Designing a Minibinder for an Archaeal DUF3227 Protein

The target is a DUF3227 domain-containing protein from a Nitrososphaeria archaeon, and the sequence used here may represent one domain of it. Its binding site is mostly helical, a patch of aliphatic and aromatic side chains accompanied by serines and a few charged residues.

Target sequence: MDSQQFRTLVKDSVESSLSVLGESSRQAIIIHFVKKYSLQSFEDVADHPKEFEAFLTALFGYGASILIRSAVAKMFEKINMELDNSEMGFATAVQEVRRMVLPR

The starting binder is a helical protein of 92 residues: MEEEELEELEEELEEVISKIEDFLFNGDVKIPENIKEEFLSLKKNVRKIAKRDDSPEEIKALINLVAGWALLTFPDDEDAEELKEFLKKYIQ

All structures and effects on binding described here are computed rather than measured, so any of them may be mistaken. Mutations are always in the binder, and each variant is built from and compared with the incumbent, the best design so far.

1. Problem: With L42F, is predicted binding to the target tightened or loosened? Solution: Tightened, by the look of the model. In the binder's second helix, L42 only grazes the target's V20 and L21, whereas phenylalanine settles against L21. The binder's N45 also gains a hydrogen bond to the backbone of target V20. The larger ring probably fills hydrophobic space that leucine leaves open. L42F is carried forward in the new incumbent.

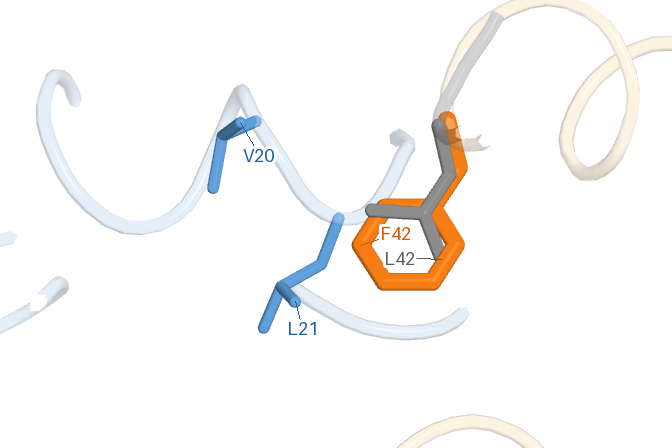
L42F is shown with target V20 and L21, with the old side chain in gray, the new one in orange and the target's residues in blue. Dashes in these pictures mark polar contacts in a single prediction; the text goes by what most predictions agree on, which may be fewer bonds.

2. Problem: Is E58F expected to strengthen the binder's hold on the target? Solution: No, predicted binding gets much weaker. E58, in the binder's third helix, forms a salt bridge with target R69. Phenylalanine gives that up and only brushes the target's I66 and R69, so the ring seems to offer little in exchange for the charge pair. The incumbent stays.

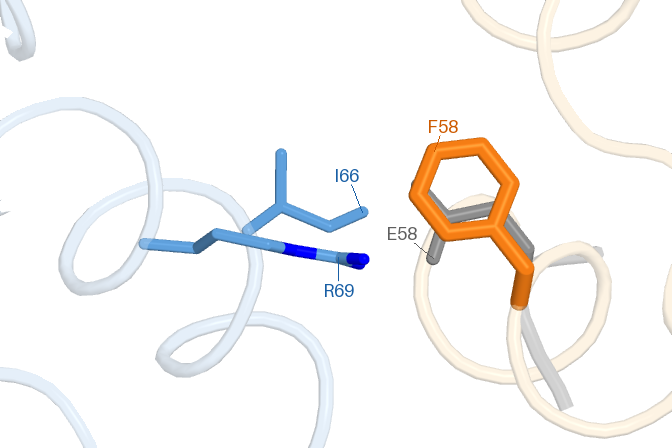
E58F is shown with target I66 and R69.

3. Problem: Does L65M improve modelled binding, or is it a liability? Solution: Neither; it is predicted to be neutral. From the third helix, binder L65 nestles among the target's L21, F60, G63, I66 and L67. Methionine keeps L21, I66 and L67 while letting go of F60 and G63. A flexible hydrophobic side chain of similar size apparently serves about as well, and leucine is retained.

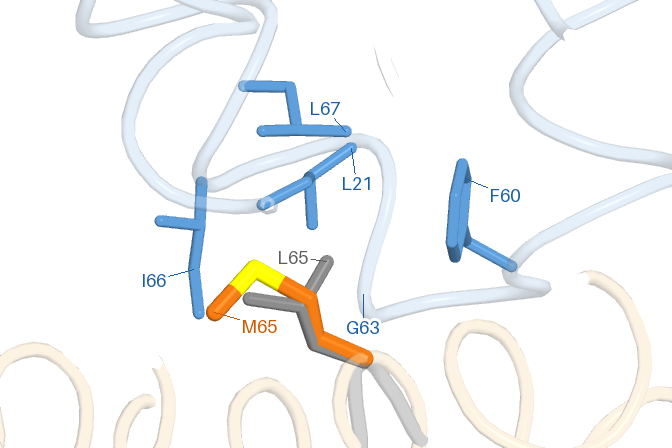
L65M appears with target L21, F60, G63, I66 and L67.

4. Problem: Should we consider the I49L variant a downgrade from the incumbent? Solution: No, the prediction is essentially a lateral move. Binder I49, in the second helix, makes only glancing contact with target I66, and leucine does the same. Moving the branch point of so peripheral a side chain presumably changes little. The mutation is not kept.

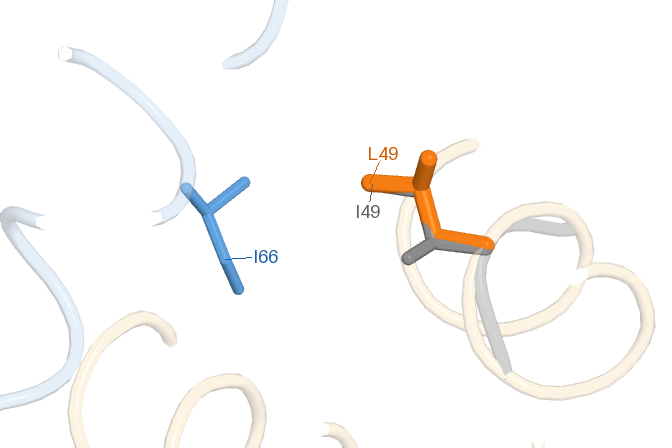
I49L is drawn with target I66.

5. Problem: True or false: compared with the incumbent, N64S changes predicted binding very little. Solution: False; computed binding improves. Both asparagine and serine at this third-helix position lie against target Y62, so the contacts do not explain the gain. One possibility is that a smaller polar side chain is easier to accommodate beside the ring. The incumbent now carries L42F+N64S.

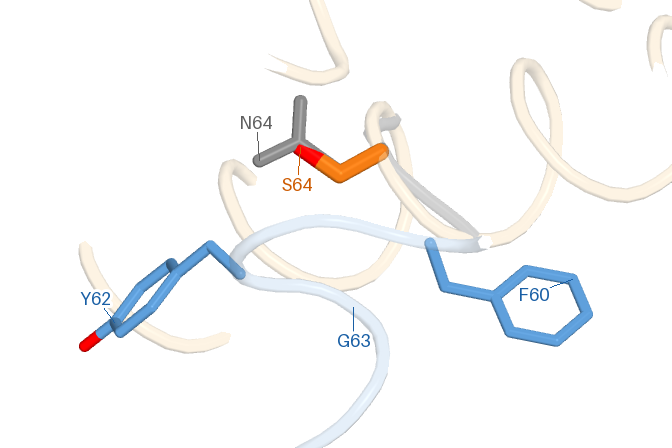
N64S is shown with target F60, Y62 and G63.

6. Problem: With G68A, does the modelled hold on the target tighten or loosen? Solution: It loosens greatly, according to the prediction. Binder G68, in the third helix, lightly meets the target's L59 and F60. Alanine makes fuller contact with F60, but I91 in the binder's fourth helix loses both L59 and F60. The added methyl group may act as a wedge, gaining a local contact while holding another part of the binder away. Glycine stays.

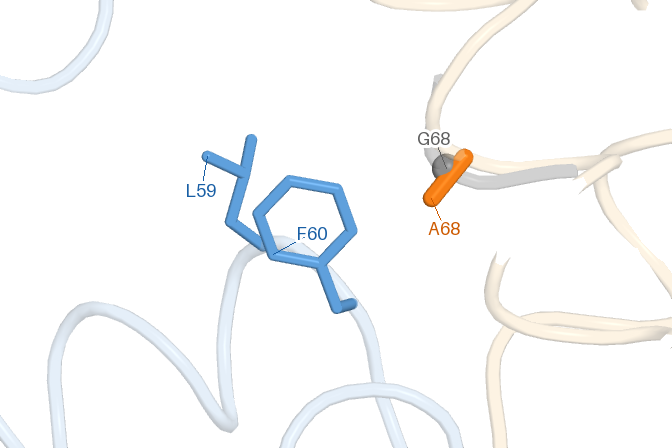
G68A appears with target L59 and F60.

7. Problem: Does N34H strengthen the binder's predicted grip? Solution: No, modelled binding stays roughly where it is. N34, in the binder's second helix, hydrogen-bonds to target S24, while histidine only skims that serine. The bond seems dispensable, perhaps because binder E38 also engages S24. The incumbent is unchanged.

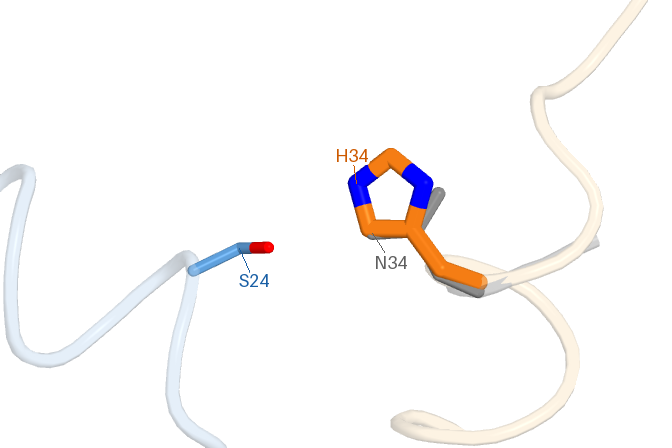
N34H is drawn with target S24.

8. Problem: Is L62I a help to computed binding or a liability? Solution: Neither; it comes out neutral in the model. Binder L62, in the third helix, rests against target I66, and isoleucine preserves that contact. The two side chains share a size and an aliphatic character, which probably makes them interchangeable here. Leucine remains.

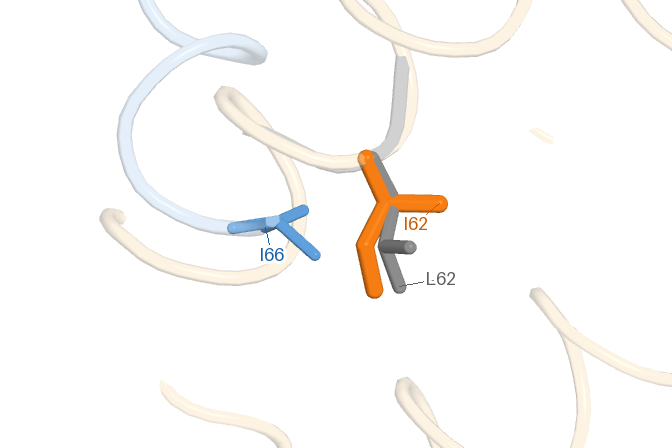
L62I is shown with target I66.

9. Problem: We would like to know whether the L62F variant counts as a downgrade from the incumbent. Solution: Yes, a large predicted downgrade. Phenylalanine meets target I66 as leucine does, but binder N45 loses its hydrogen bond to the backbone of target V20, and binder K60 loses its contact with target Y62. The bulky ring may shift how the binder sits, disturbing contacts on both the second and third helices. The variant is set aside.

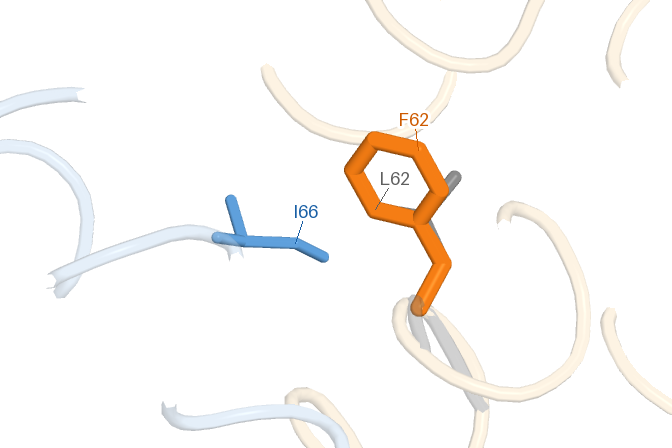
L62F appears with target I66.

10. Problem: True or false: K60I makes very little difference to the incumbent's modelled binding. Solution: True, as far as the prediction goes. Binder K60, in the third helix, leans on target Y62. Isoleucine hardly reaches that ring, and the neighboring binder residue A61 loses its contact with it too. These contacts may contribute little, though they do not themselves reveal why the loss is tolerated. Lysine is retained.

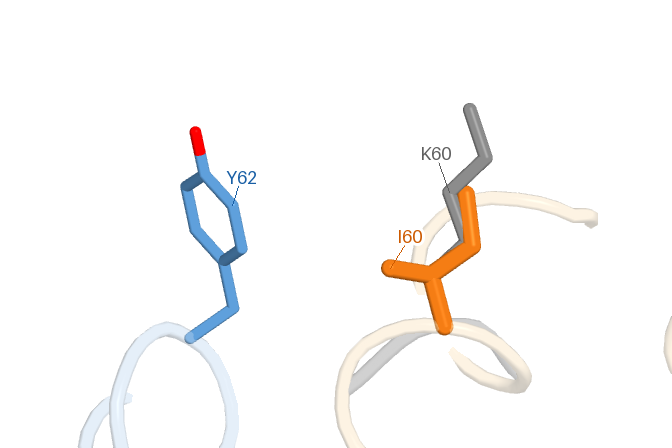
K60I is drawn with target Y62.

11. Problem: With L65T, should we expect tighter or looser binding? Solution: Far looser, by the look of the model. Leucine's contacts with the target's L21, F60, G63, I66 and L67 give way to a hydrogen bond from threonine to the backbone of G63. Since methionine is tolerated here, the likely trouble is that threonine is too short and polar to fill this hydrophobic hollow, and the new bond cannot compensate. The incumbent stands.

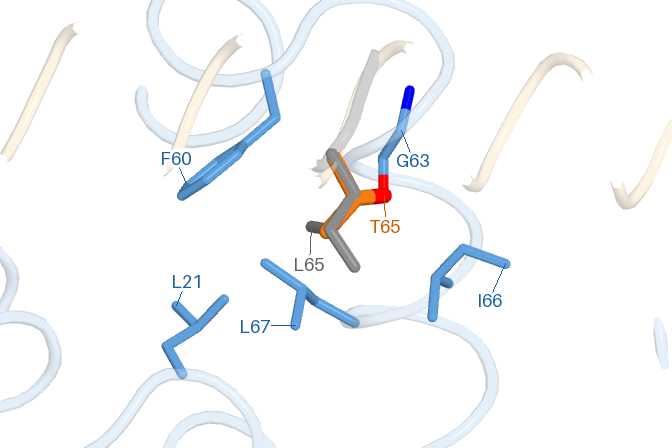
L65T is shown with target L21, F60, G63, I66 and L67.

12. Problem: Is N45R predicted to strengthen how the binder holds onto the target? Solution: No, computed binding stays about level. N45, in the binder's second helix, sits against target V20 and hydrogen-bonds to its backbone. Arginine keeps the contact without the bond. This suggests that the bond is not essential, and that its loss alone may not account for the L62F result. Asparagine stays.

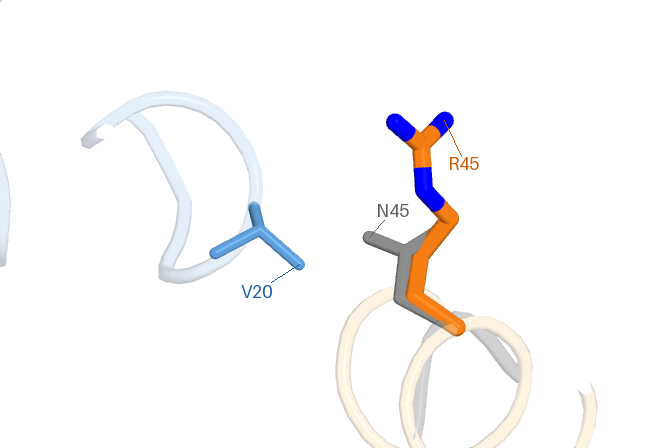
N45R appears with target V20.

13. Problem: Does L62Y improve predicted binding, or is it a liability? Solution: It is a liability in the model. Tyrosine maintains leucine's contact with target I66, while the bond from binder N45 to the backbone of target V20 disappears again. The setback is smaller than with phenylalanine, but both rings fare worse where isoleucine is neutral, which points to limited room for aromatic bulk. Leucine is kept.

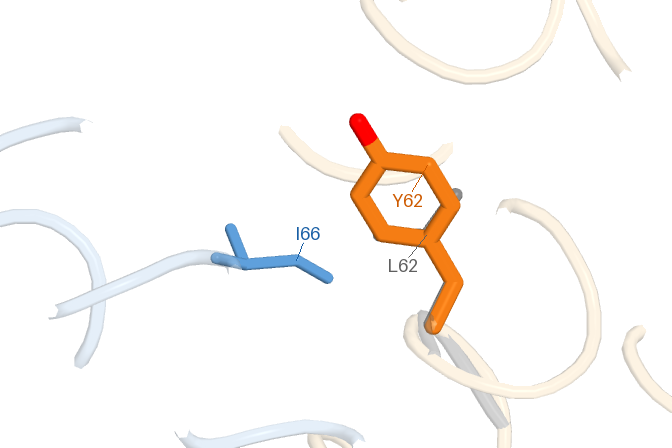
L62Y is drawn with target I66.

14. Problem: Should the E57D variant be regarded as a step down from the incumbent? Solution: No, it is predicted to be a step sideways. Binder E57, in the third helix, is just within reach of target Y62, and the shorter aspartate has no lasting contact with the target. With the charge preserved and the original contact so faint, there is probably little to lose. The mutation is not adopted.

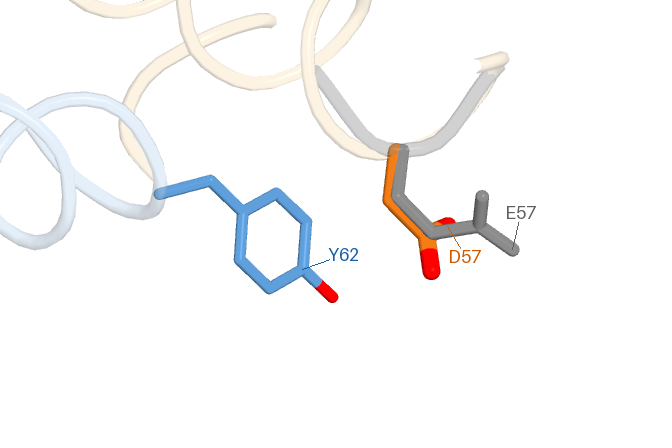
E57D is shown with target Y62.

15. Problem: True or false: relative to the incumbent, E57K has little effect on computed binding. Solution: True, in the model. Lysine lies against target Y62 more fully than glutamate does, yet the closer contact and reversed charge bring no net change. Together with E57D, this suggests a permissive position at the edge of the interface. Glutamate remains.

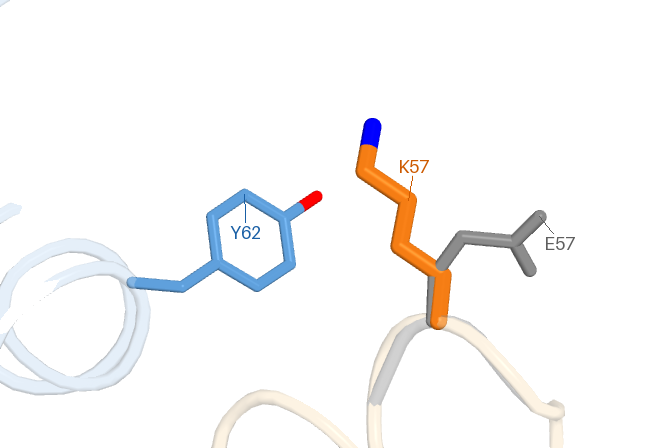
E57K appears with target Y62.

16. Problem: With K60R, is modelled binding tightened or loosened? Solution: Seemingly neither, going by the prediction. Arginine preserves the positive charge but only brushes target Y62, where lysine rests firmly against it. As with K60I, close contact between this binder position and the ring appears optional. The incumbent is unchanged.

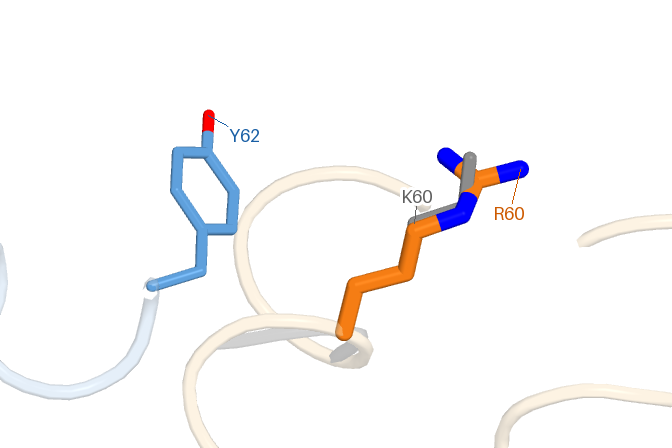
K60R is drawn with target Y62.

17. Problem: Does E38L strengthen the binder's computed hold on the target? Solution: No, predicted binding weakens sharply. E38, in the binder's second helix, fits against target S24 and hydrogen-bonds to both its backbone and its side chain. Leucine can form no such bonds and contacts target G22 instead, while binder N34 also loses its bond to S24. The carboxylate probably anchors this polar part of the site in a way that a hydrophobic contact cannot replace. Glutamate stays.

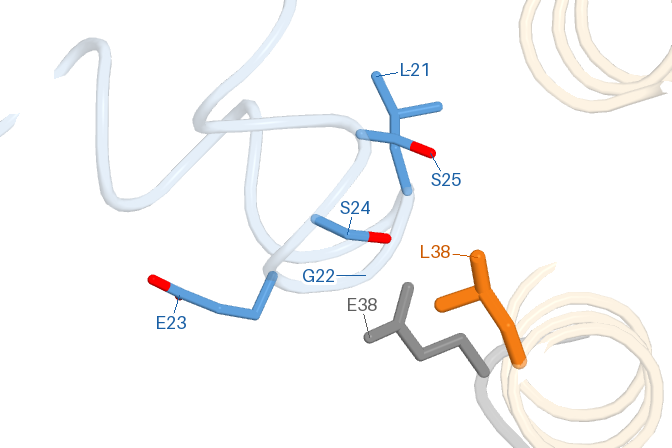
E38L is shown with target L21, G22, E23, S24 and S25.

18. Problem: Is E58R an improvement to modelled binding, or a liability? Solution: Neither; the prediction is neutral. Arginine replaces the salt bridge to target R69 with a like charge close by, but it also settles against target I66. That contact may offset the electrostatic cost. The salt bridge therefore looks replaceable, and phenylalanine may fare so poorly here because it supplies neither the charge pair nor close contact with I66. The incumbent stands.

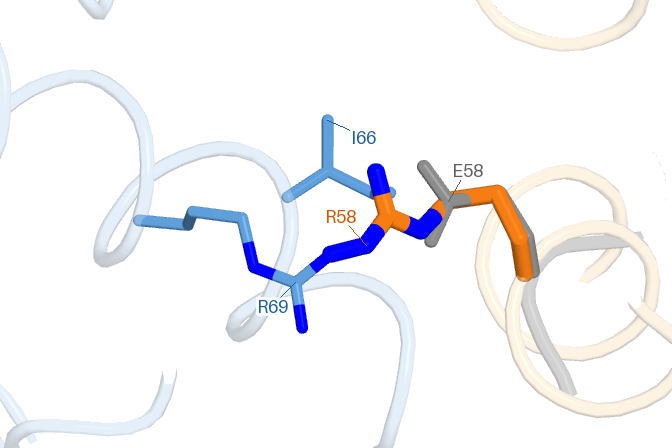
E58R appears with target I66 and R69.

The best design overall is L42F+N64S. It is predicted to bind far better than the starting design, and its interface is modelled with confidence.

Final sequence: MEEEELEELEEELEEVISKIEDFLFNGDVKIPENIKEEFLSFKKNVRKIAKRDDSPEEIKALISLVAGWALLTFPDDEDAEELKEFLKKYIQ

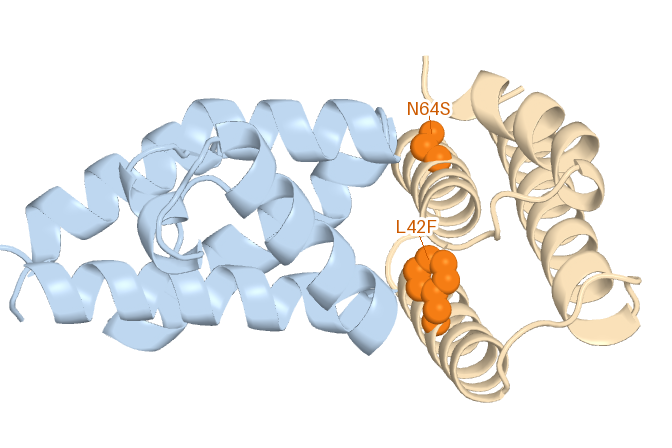
The whole final complex shows the target in pale blue and the binder in pale orange, with the side chains changed by L42F+N64S as orange spheres.

What, then, does this target want from a binder? The predictions favor a well-filled hydrophobic center. Binder position 65 calls for a substantial nonpolar side chain, leucine or methionine, against the target's L21, I66 and L67, and phenylalanine at binder position 42 improves on leucine beside target L21. Around that center they favor modest size: leucine or isoleucine at binder position 62, serine over asparagine at 64, and glycine at 68, which appears to let binder I91 reach the target's L59 and F60.

In the polar part of the site, the predictions favor glutamate at binder position 38, hydrogen-bonded to target S24. The binder's W69, L72 and T73 engage the target around L21, S25 and I29, although no variant tests them. Binder position 58 accepts glutamate or arginine, both long and charged, and positions 34, 45, 49, 57 and 60 tolerate the replacements tried without benefiting from them. The changes to avoid in the binder, on these predictions, are aromatic rings at 58 or 62, a short polar residue at 65, even an added methyl group at 68, and a hydrophobic substitute for E38.